User: The target is a biotin protein ligase C-terminal domain-containing protein from Entamoeba, possibly just one domain of it: MEEGNVLGKIVKIQLIDNRCVVGTLEAVDHDGNLCIRHPYECRIIPPIKEGDKEIIDVVKMRSTVIPQGSWKSISIPNEQK

The starting binder is an antibody Fv: VH: QVQLQESGPGLVKPSETLSLTCTVSGFSNNAHLLHWVRQAPGKGLEWLGVILGDVFTNYNTPFTSRLTISVDTSKNQFSLKLSSVTAADTAVYYCARDDDDGNVHWGQGTLVTVSS VL: EIVLTQSPDFQSVTPKEKVTITCRASQSIGSNLHWYQQKPDQSPKLLIKHASERVSGIPSRFSGSGSGTDFTLTINSLEAEDAATYYCQQFYRSLRTFGQGTKLEIK

This is the structural model for those sequences.
Amino acid sequence: MEEGNVLGKIVKIQLIDNRCVVGTLEAVDHDGNLCIRHPYECRIIPPIKEGDKEIIDVVKMRSTVIPQGSWKSISIPNEQK
Amino acid sequence: QVQLQESGPGLVKPSETLSLTCTVSGFSNNAHLLHWVRQAPGKGLEWLGVILGDVFTNYNTPFTSRLTISVDTSKNQFSLKLSSVTAADTAVYYCARDDDDGNVHWGQGTLVTVSS
Amino acid sequence: EIVLTQSPDFQSVTPKEKVTITCRASQSIGSNLHWYQQKPDQSPKLLIKHASERVSGIPSRFSGSGSGTDFTLTINSLEAEDAATYYCQQFYRSLRTFGQGTKLEIK
């Protein structure tokens, strides 16, 4: 159902660990694997000192495929307030 | 070839909010790192922050309380708002975008003067 | 915060000579460093990406080297149009900082 609404859009993909992927959802294959165009891997770096703001580490991801079972959710970045 | 263009008021009064928009020409529905950088007259380059899609932002530490960067992917635009400005915020403001091969493309820059 | 310190701040050089500009990072950044050229009233122009990869269209007299904390930009046969200010920029993780700049003038 949601595939029609998110294909070709920039999405946030929450992985089963603490990482996320940001990129354009190009396809979902027959096995449920996600094909992401131009993905960035995102990781929260905990603040070193209390009071410091967290920093989100962003690295260009080498793989363009997120296997079935390695991700929890897909969301479109939300613009509602 | 991607092109970036800054737009917004060239003059802002002290204590008000500086607001700029960067329009990215050339159609792309890919996520890119989008930056704001400024340069006070006669001074060096100062990175302000980055946004990736509508997902996350990172701001340079001195600006975390005053700076907001936002993106409107439907319009191929991203914006800067810097609150409570003073004369020290007078600078040329640049937008920039990382591309897929590691290059960085810059706008032409726009001078913003903070003066009564 | 990662601080980049360039040397020298200023250098007056003779055409055809070799010029070396250094950039030292306050902690290891791997190869996550760019070199920019900026001429008066112009946007910065990317010369070298990832410490050593020359951008397409940049003359071969420009080269970059280094990794970790110590980086070098070299201009092997300086030309008059190379008079400009040069900045290193680190991009380790998602934060960026610029060096203070090195101004080159032609003697």

Where do they meet?

Advisor: The antibody sits against the target's strands and nearby loops. Its heavy-chain loops reach target Val22, His38, Tyr40 and Pro77, and both chains meet the strand from Ile56 to Val58. Numbering is sequential along each chain, with no antibody scheme. All structures and outcomes here are computed, and nothing is measured in a lab.

User: What does heavy-chain D100H do as a first step?

Advisor: Asp100, in CDR-H3, rests against target His38 and hydrogen-bonds to it. The replacement ranks about level with the start, which remains the baseline, meaning the best design so far. Histidine loses that bond but touches target His38, Tyr40 and Lys60, so wider contact alone brings no clear benefit.

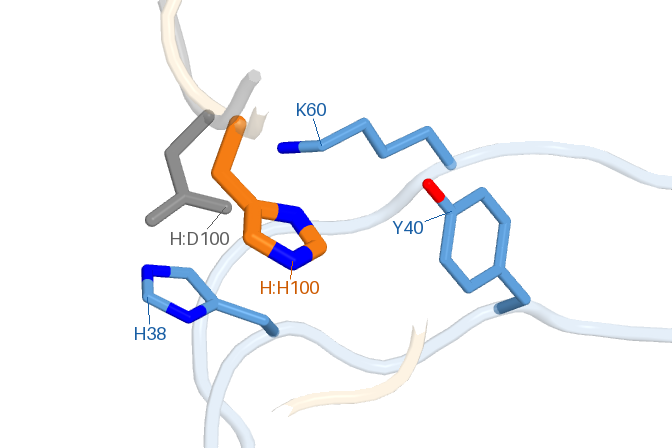
Heavy-chain D100H is shown with the old side chain in gray, the new one in orange, and target His38, Tyr40 and Lys60 in blue. In every panel, a dashed line is a polar contact in that particular model; some don't hold up in repeat predictions, and the text doesn't count them.

User: And a smaller residue there, heavy-chain D100S?

Advisor: This removes the carboxylate beside target His38. Again the ranking hardly moves, and Asp100 stays. Serine still touches His38, and its backbone hydrogen-bonds to target Lys60. The negative charge appears dispensable here.

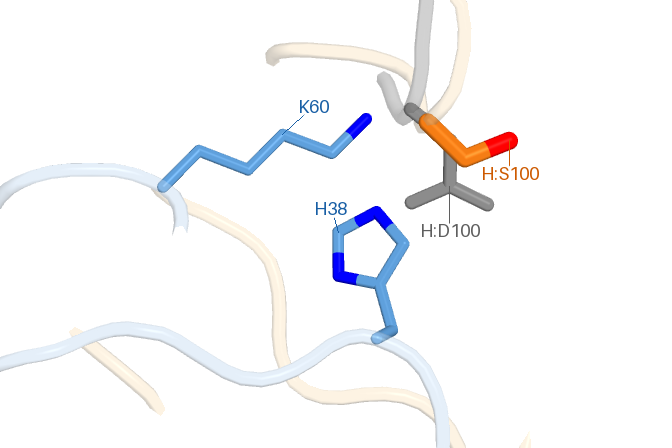
Heavy-chain D100S is shown with target His38 and Lys60.

User: What about heavy-chain D54S?

Advisor: Asp54, in CDR-H2, only grazes target Pro77 and Asn78. The variant scores about the same as the baseline and is not kept. Serine settles against Pro77, probably too modest a contact to matter.

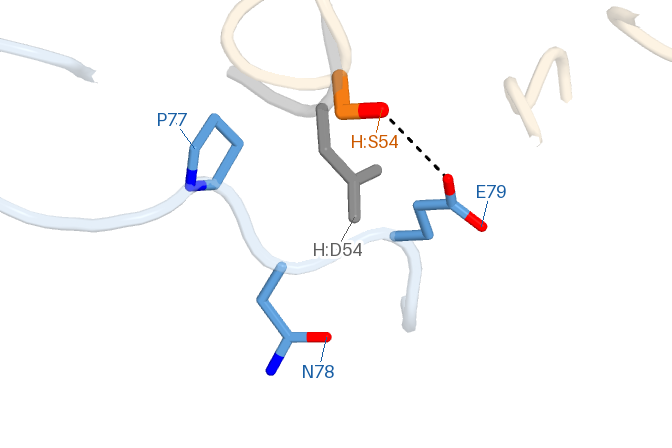
Heavy-chain D54S appears beside target Pro77, Asn78 and Glu79.

User: How does heavy-chain N58E fare?

Advisor: Asn58, also in CDR-H2, hydrogen-bonds to the backbone of target Ile56. The replacement is a predicted gain and becomes the baseline. Glutamate trades that bond for a salt bridge with target Lys53, which its length and charge plausibly suit. Other shifts may contribute: heavy-chain Asn30 hydrogen-bonds to target Thr24, heavy-chain Leu33 gains a backbone hydrogen bond to target Tyr40, and heavy-chain Asp100 swaps its bond to target His38 for a salt bridge with Lys60.

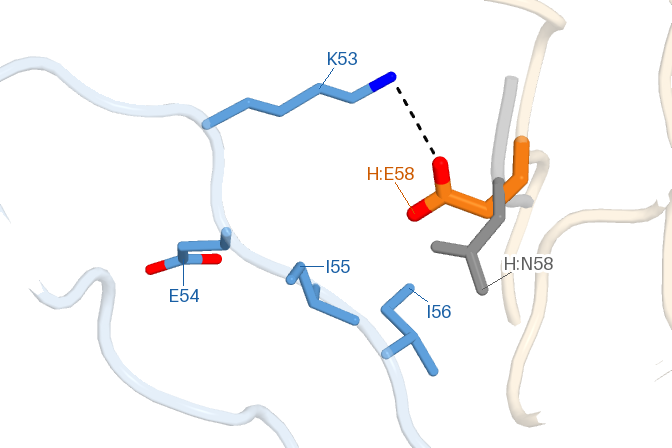
Heavy-chain N58E is shown along target Lys53 through Ile56.

User: With Glu58 in place, what does heavy-chain L33W do?

Advisor: Leu33, in CDR-H1, lies against target Tyr40 and makes that backbone bond. Tryptophan ranks far worse, so leucine stays. The complex cannot be placed reliably, which leaves no new contacts to interpret. The large indole may simply not fit beside Tyr40.

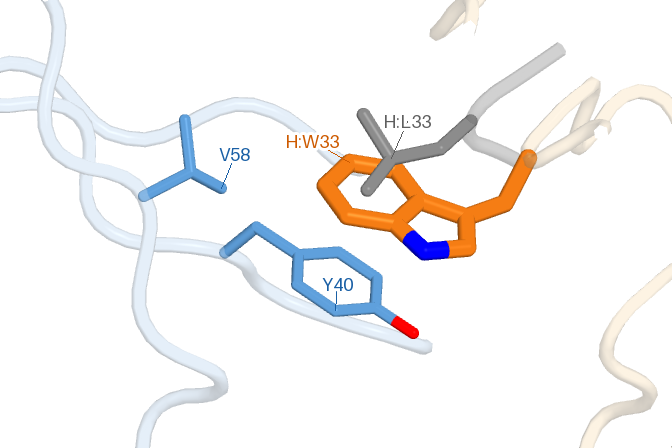
Heavy-chain L33W is shown with target Tyr40 and Val58.

User: What happens with heavy-chain A31P?

Advisor: Ala31, in the same loop, touches target Tyr40. This step scores below the baseline and is dropped. Proline reaches target Ile10, Val22 and Gly23 as well as Tyr40. However, heavy-chain Leu33 loses its backbone bond, heavy-chain Phe56 leaves target Cys42, and heavy-chain Asp100 loses its salt bridge. The rigid ring may gain local packing at the expense of the wider fit.

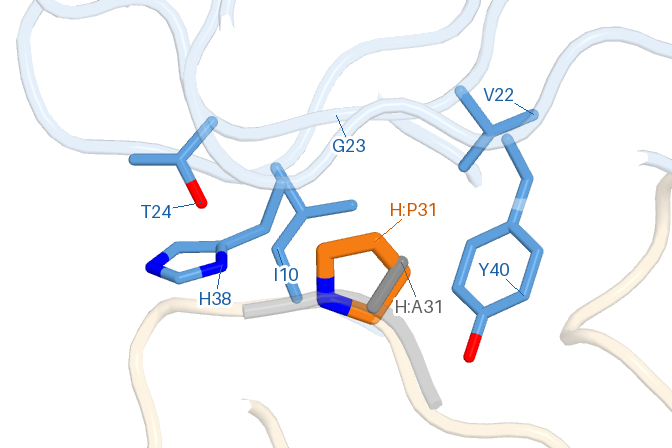
Heavy-chain A31P appears with target Ile10, Val22, Gly23 and Tyr40.

User: And reversing a charge, with heavy-chain E58K?

Advisor: Glu58 pairs with target Lys53. The reversal is a predicted loss, and glutamate is retained. Lysine merely brushes target Ile55 and Ile56, and the salt bridge disappears, along with the same outlying contacts that proline disrupts. A positive charge probably sits poorly near Lys53.

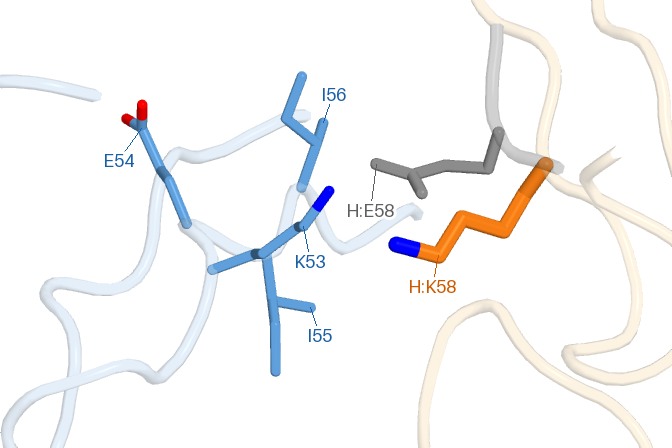
Heavy-chain E58K is shown along target Lys53 through Ile56.

User: What does heavy-chain V55E do?

Advisor: Val55, in CDR-H2, nestles against target Val22 and Pro77. Glutamate scores far below the baseline and is discarded. It forms a salt bridge with target Lys12 but gives up both nonpolar partners. An ion pair apparently cannot repay the loss of that hydrophobic packing.

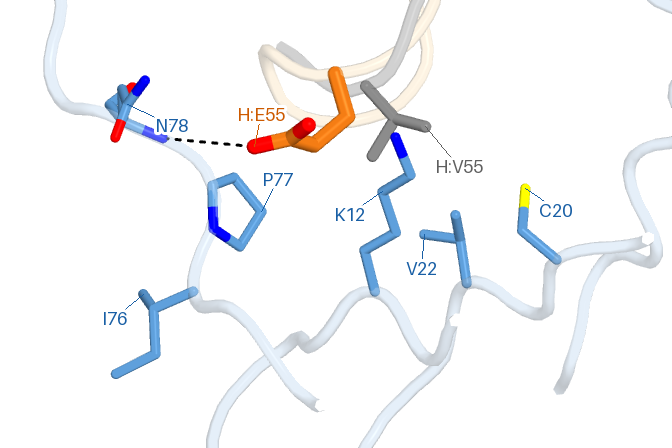
Heavy-chain V55E appears with target Lys12, Val22 and Pro77.

User: How about light-chain R93S?

Advisor: Arg93, in CDR-L3, lies against target Ile45 and Asp57. The predicted loss is large, so arginine stays. No trustworthy arrangement emerges for the variant, making any explanation tentative. Serine may be too short to reach Ile45, and it has no charge to complement Asp57.

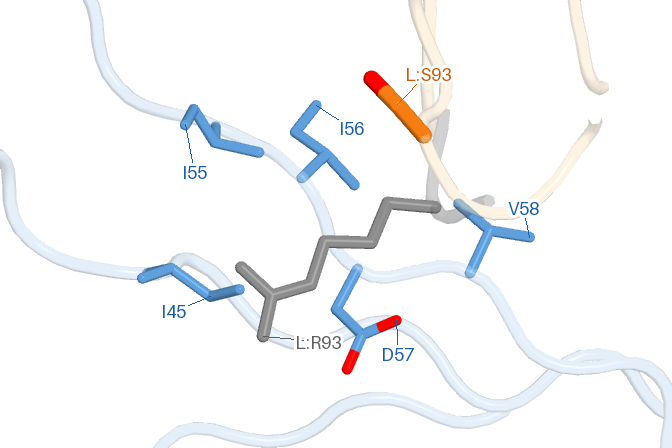
Light-chain R93S is laid onto the earlier design's pose, with target Ile45, Asp57 and Val58.

User: What comes of heavy-chain G53L?

Advisor: Gly53, in CDR-H2, has only a faint contact with target Asn78. Leucine ranks better and joins Glu58 in the baseline. It rests on target Pro77, whose ring offers a nonpolar surface. That contact seems to outweigh some losses: heavy-chain Leu33 gives up its backbone bond, and heavy-chain Leu52 and Phe56 part from target Val22 and Cys42, respectively.

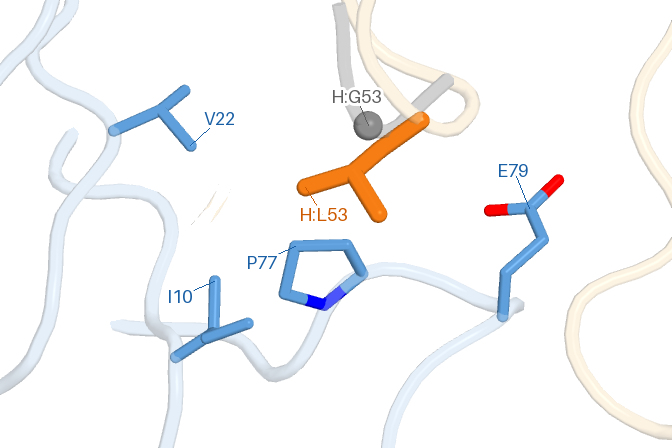
Heavy-chain G53L is shown with target Ile10, Val22, Pro77 and Glu79.

User: On that baseline, what does light-chain S94T do?

Advisor: Ser94, in CDR-L3, hydrogen-bonds to the backbone of target Ile56. The result is roughly a tie, and serine remains. Threonine keeps that bond and adds one to the backbone of target Val58. Both side chains carry a hydroxyl, which may explain why either serves beside this strand.

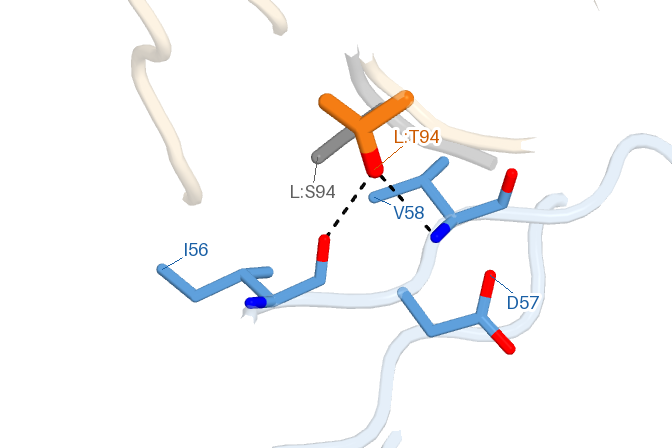
Light-chain S94T appears beside target Ile56, Asp57 and Val58.

User: And heavy-chain L33I?

Advisor: Leu33 still leans on target Tyr40. Its isomer scores far below the baseline and is not carried forward. There is no dependable model of the new contacts. Isoleucine branches closer to the backbone, so this result and the tryptophan one suggest that the position needs leucine's shape, beyond simple hydrophobicity.

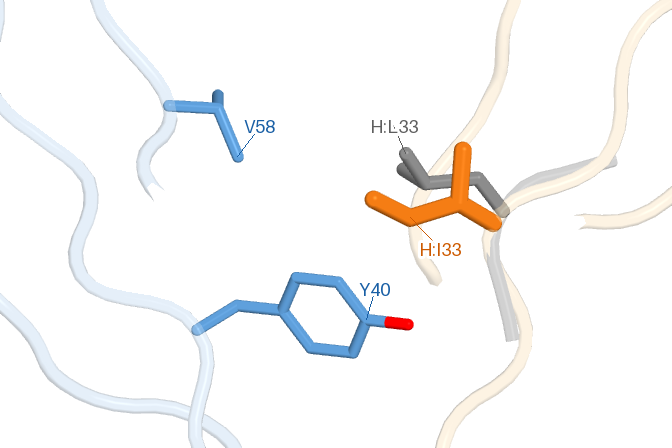
Heavy-chain L33I is shown with target Tyr40 and Val58.

User: What about two replacements together, heavy-chain A31P/E58Q?

Advisor: In this baseline, Ala31 only skims target Ile10, Val22 and Tyr40, while Glu58 grazes target Ile56 and no longer shows its salt bridge. The pair ranks about even, so neither is adopted. Proline presses against target Ile10, Val22, Gly23 and Tyr40, and glutamine stays in faint contact with Ile56. With no ion pair to break, removing the charge may cost little, though this step alone cannot separate the two effects.

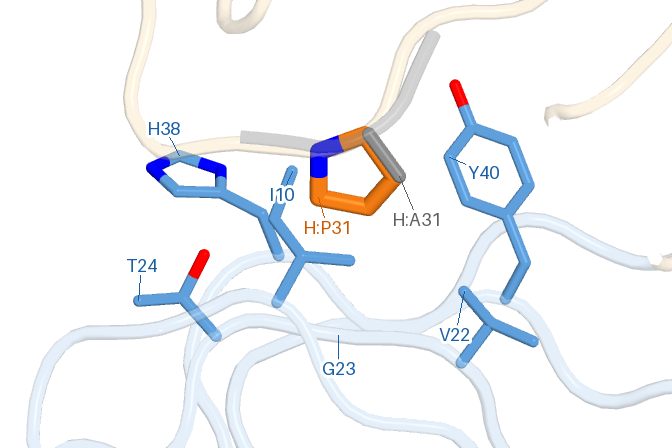
Heavy-chain A31P, from the paired replacement, appears with target Ile10, Val22, Gly23 and Tyr40.

User: And heavy-chain A31P alone on this baseline?

Advisor: Ala31 starts from the same light contacts. The ranking is essentially unchanged, and alanine stays. Proline packs as it does in the pair, implying that E58Q is close to neutral there. Its earlier penalty may depend on context, since the heavy-chain Leu33 backbone bond and the contact with target Cys42 are now already absent.

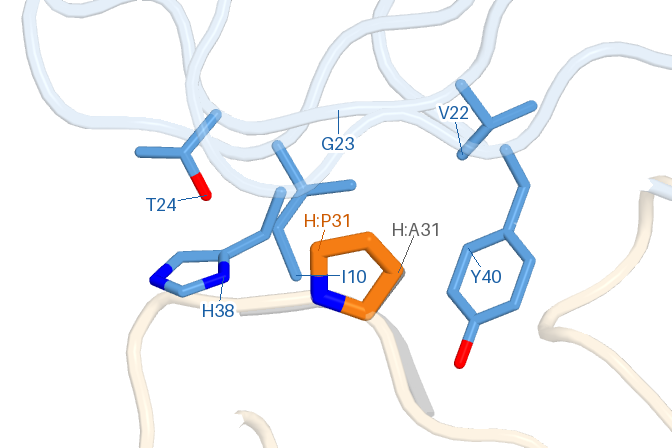
Heavy-chain A31P is shown with target Ile10, Val22, Thr24 and Tyr40.

User: What does heavy-chain L34D/light-chain F91V do?

Advisor: Neither Leu34 in CDR-H1 nor Phe91 in CDR-L3 touches the target consistently. Together the replacements score above the baseline, and both are kept. The new residues make no lasting target contact either, but the interface shifts. Heavy-chain Leu52 regains target Val22 and heavy-chain Phe56 meets target Asp57, while heavy-chain Glu58 comes close to that aspartate's like charge. Heavy-chain Asn29 loses its bond to target Thr24, light-chain Ser94 loses its bond to target Ile56, and light-chain Arg93 stops packing against Asp57.

These mixed changes do not explain the gain. An indirect effect on loop positioning is possible, and neither replacement can be credited alone.

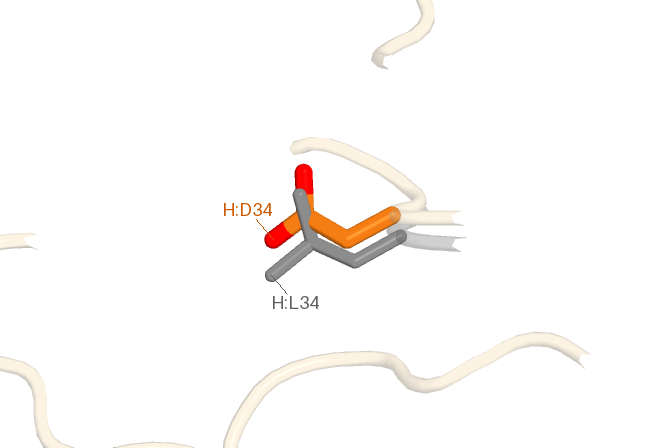
Heavy-chain L34D is shown with no target residue close enough to draw.

User: How does heavy-chain F56P fare?

Advisor: Phe56, in CDR-H2, spreads across target Ile56, Asp57 and Val58. Proline brings a large predicted loss, so phenylalanine stays. Of those partners it keeps only Ile56, and neighboring heavy-chain Val55 comes away from target Lys12, Val22 and Pro77. Removing the aromatic ring while constraining the backbone probably dislodges this part of the loop, despite some new contacts elsewhere.

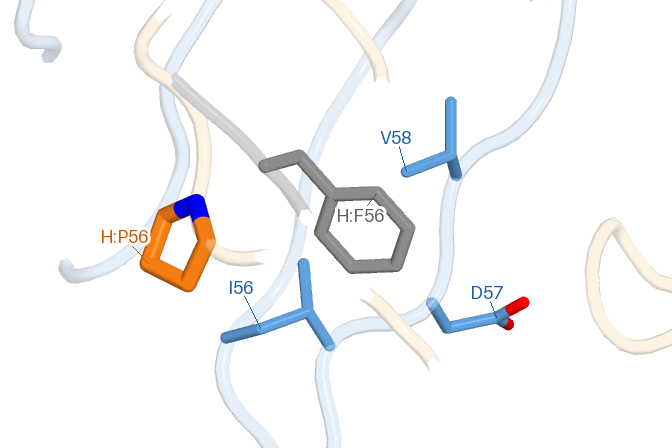
Heavy-chain F56P appears with target Ile56, Asp57 and Val58.

User: Which design ranks best overall?

Advisor: The one with heavy-chain L34D/G53L/N58E and light-chain F91V ranks far better than the start, and its interface is predicted with confidence.

Its sequence is: VH: QVQLQESGPGLVKPSETLSLTCTVSGFSNNAHLDHWVRQAPGKGLEWLGVILLDVFTEYNTPFTSRLTISVDTSKNQFSLKLSSVTAADTAVYYCARDDDDGNVHWGQGTLVTVSS VL: EIVLTQSPDFQSVTPKEKVTITCRASQSIGSNLHWYQQKPDQSPKLLIKHASERVSGIPSRFSGSGSGTDFTLTINSLEAEDAATYYCQQVYRSLRTFGQGTKLEIK

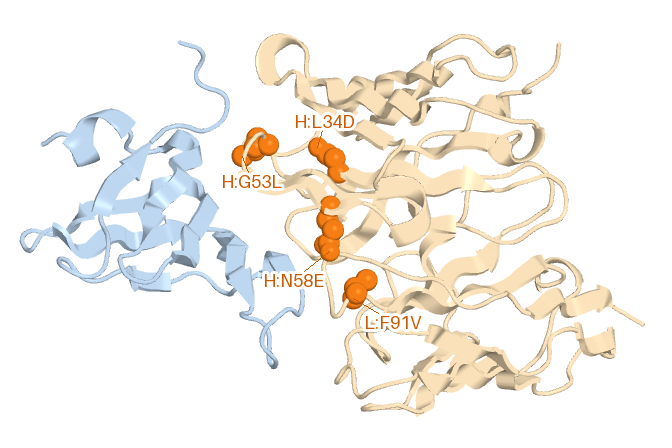
The whole final complex is shown with the target in pale blue, the binder in pale orange, and side chains that differ from the start as orange spheres.

User: So what does this target want from a binder?

Advisor: The predictions favor a largely nonpolar heavy-chain surface. Leu33 rests on target Tyr40, Leu52 on Val22 and Tyr40, Leu53 on Pro77, Val55 on Lys12, Val22 and Pro77, and aromatic Phe56 on the strand from Ile56 to Val58. Beside that strand they favor a long, positive side chain at light-chain position 93 and accept serine or threonine at 94. In the best design, light-chain Arg93 forms a salt bridge with target Asp57, and light-chain Ser94 hydrogen-bonds to it.

At heavy-chain position 58, glutamate is preferred to asparagine or lysine, although its salt bridge does not persist and glutamine later appears comparable. Heavy-chain Asp34 and light-chain Val91 are favored as a pair, without steady target contact. Heavy-chain positions 54 and 100 tolerate the replacements tried, while proline at 31 is neutral at best.

The predictions argue most strongly against tryptophan or isoleucine at heavy-chain 33, glutamate at 55, proline at 56, and serine at light-chain 93. They favor preserving the fitted nonpolar contacts over trading them for a new salt bridge.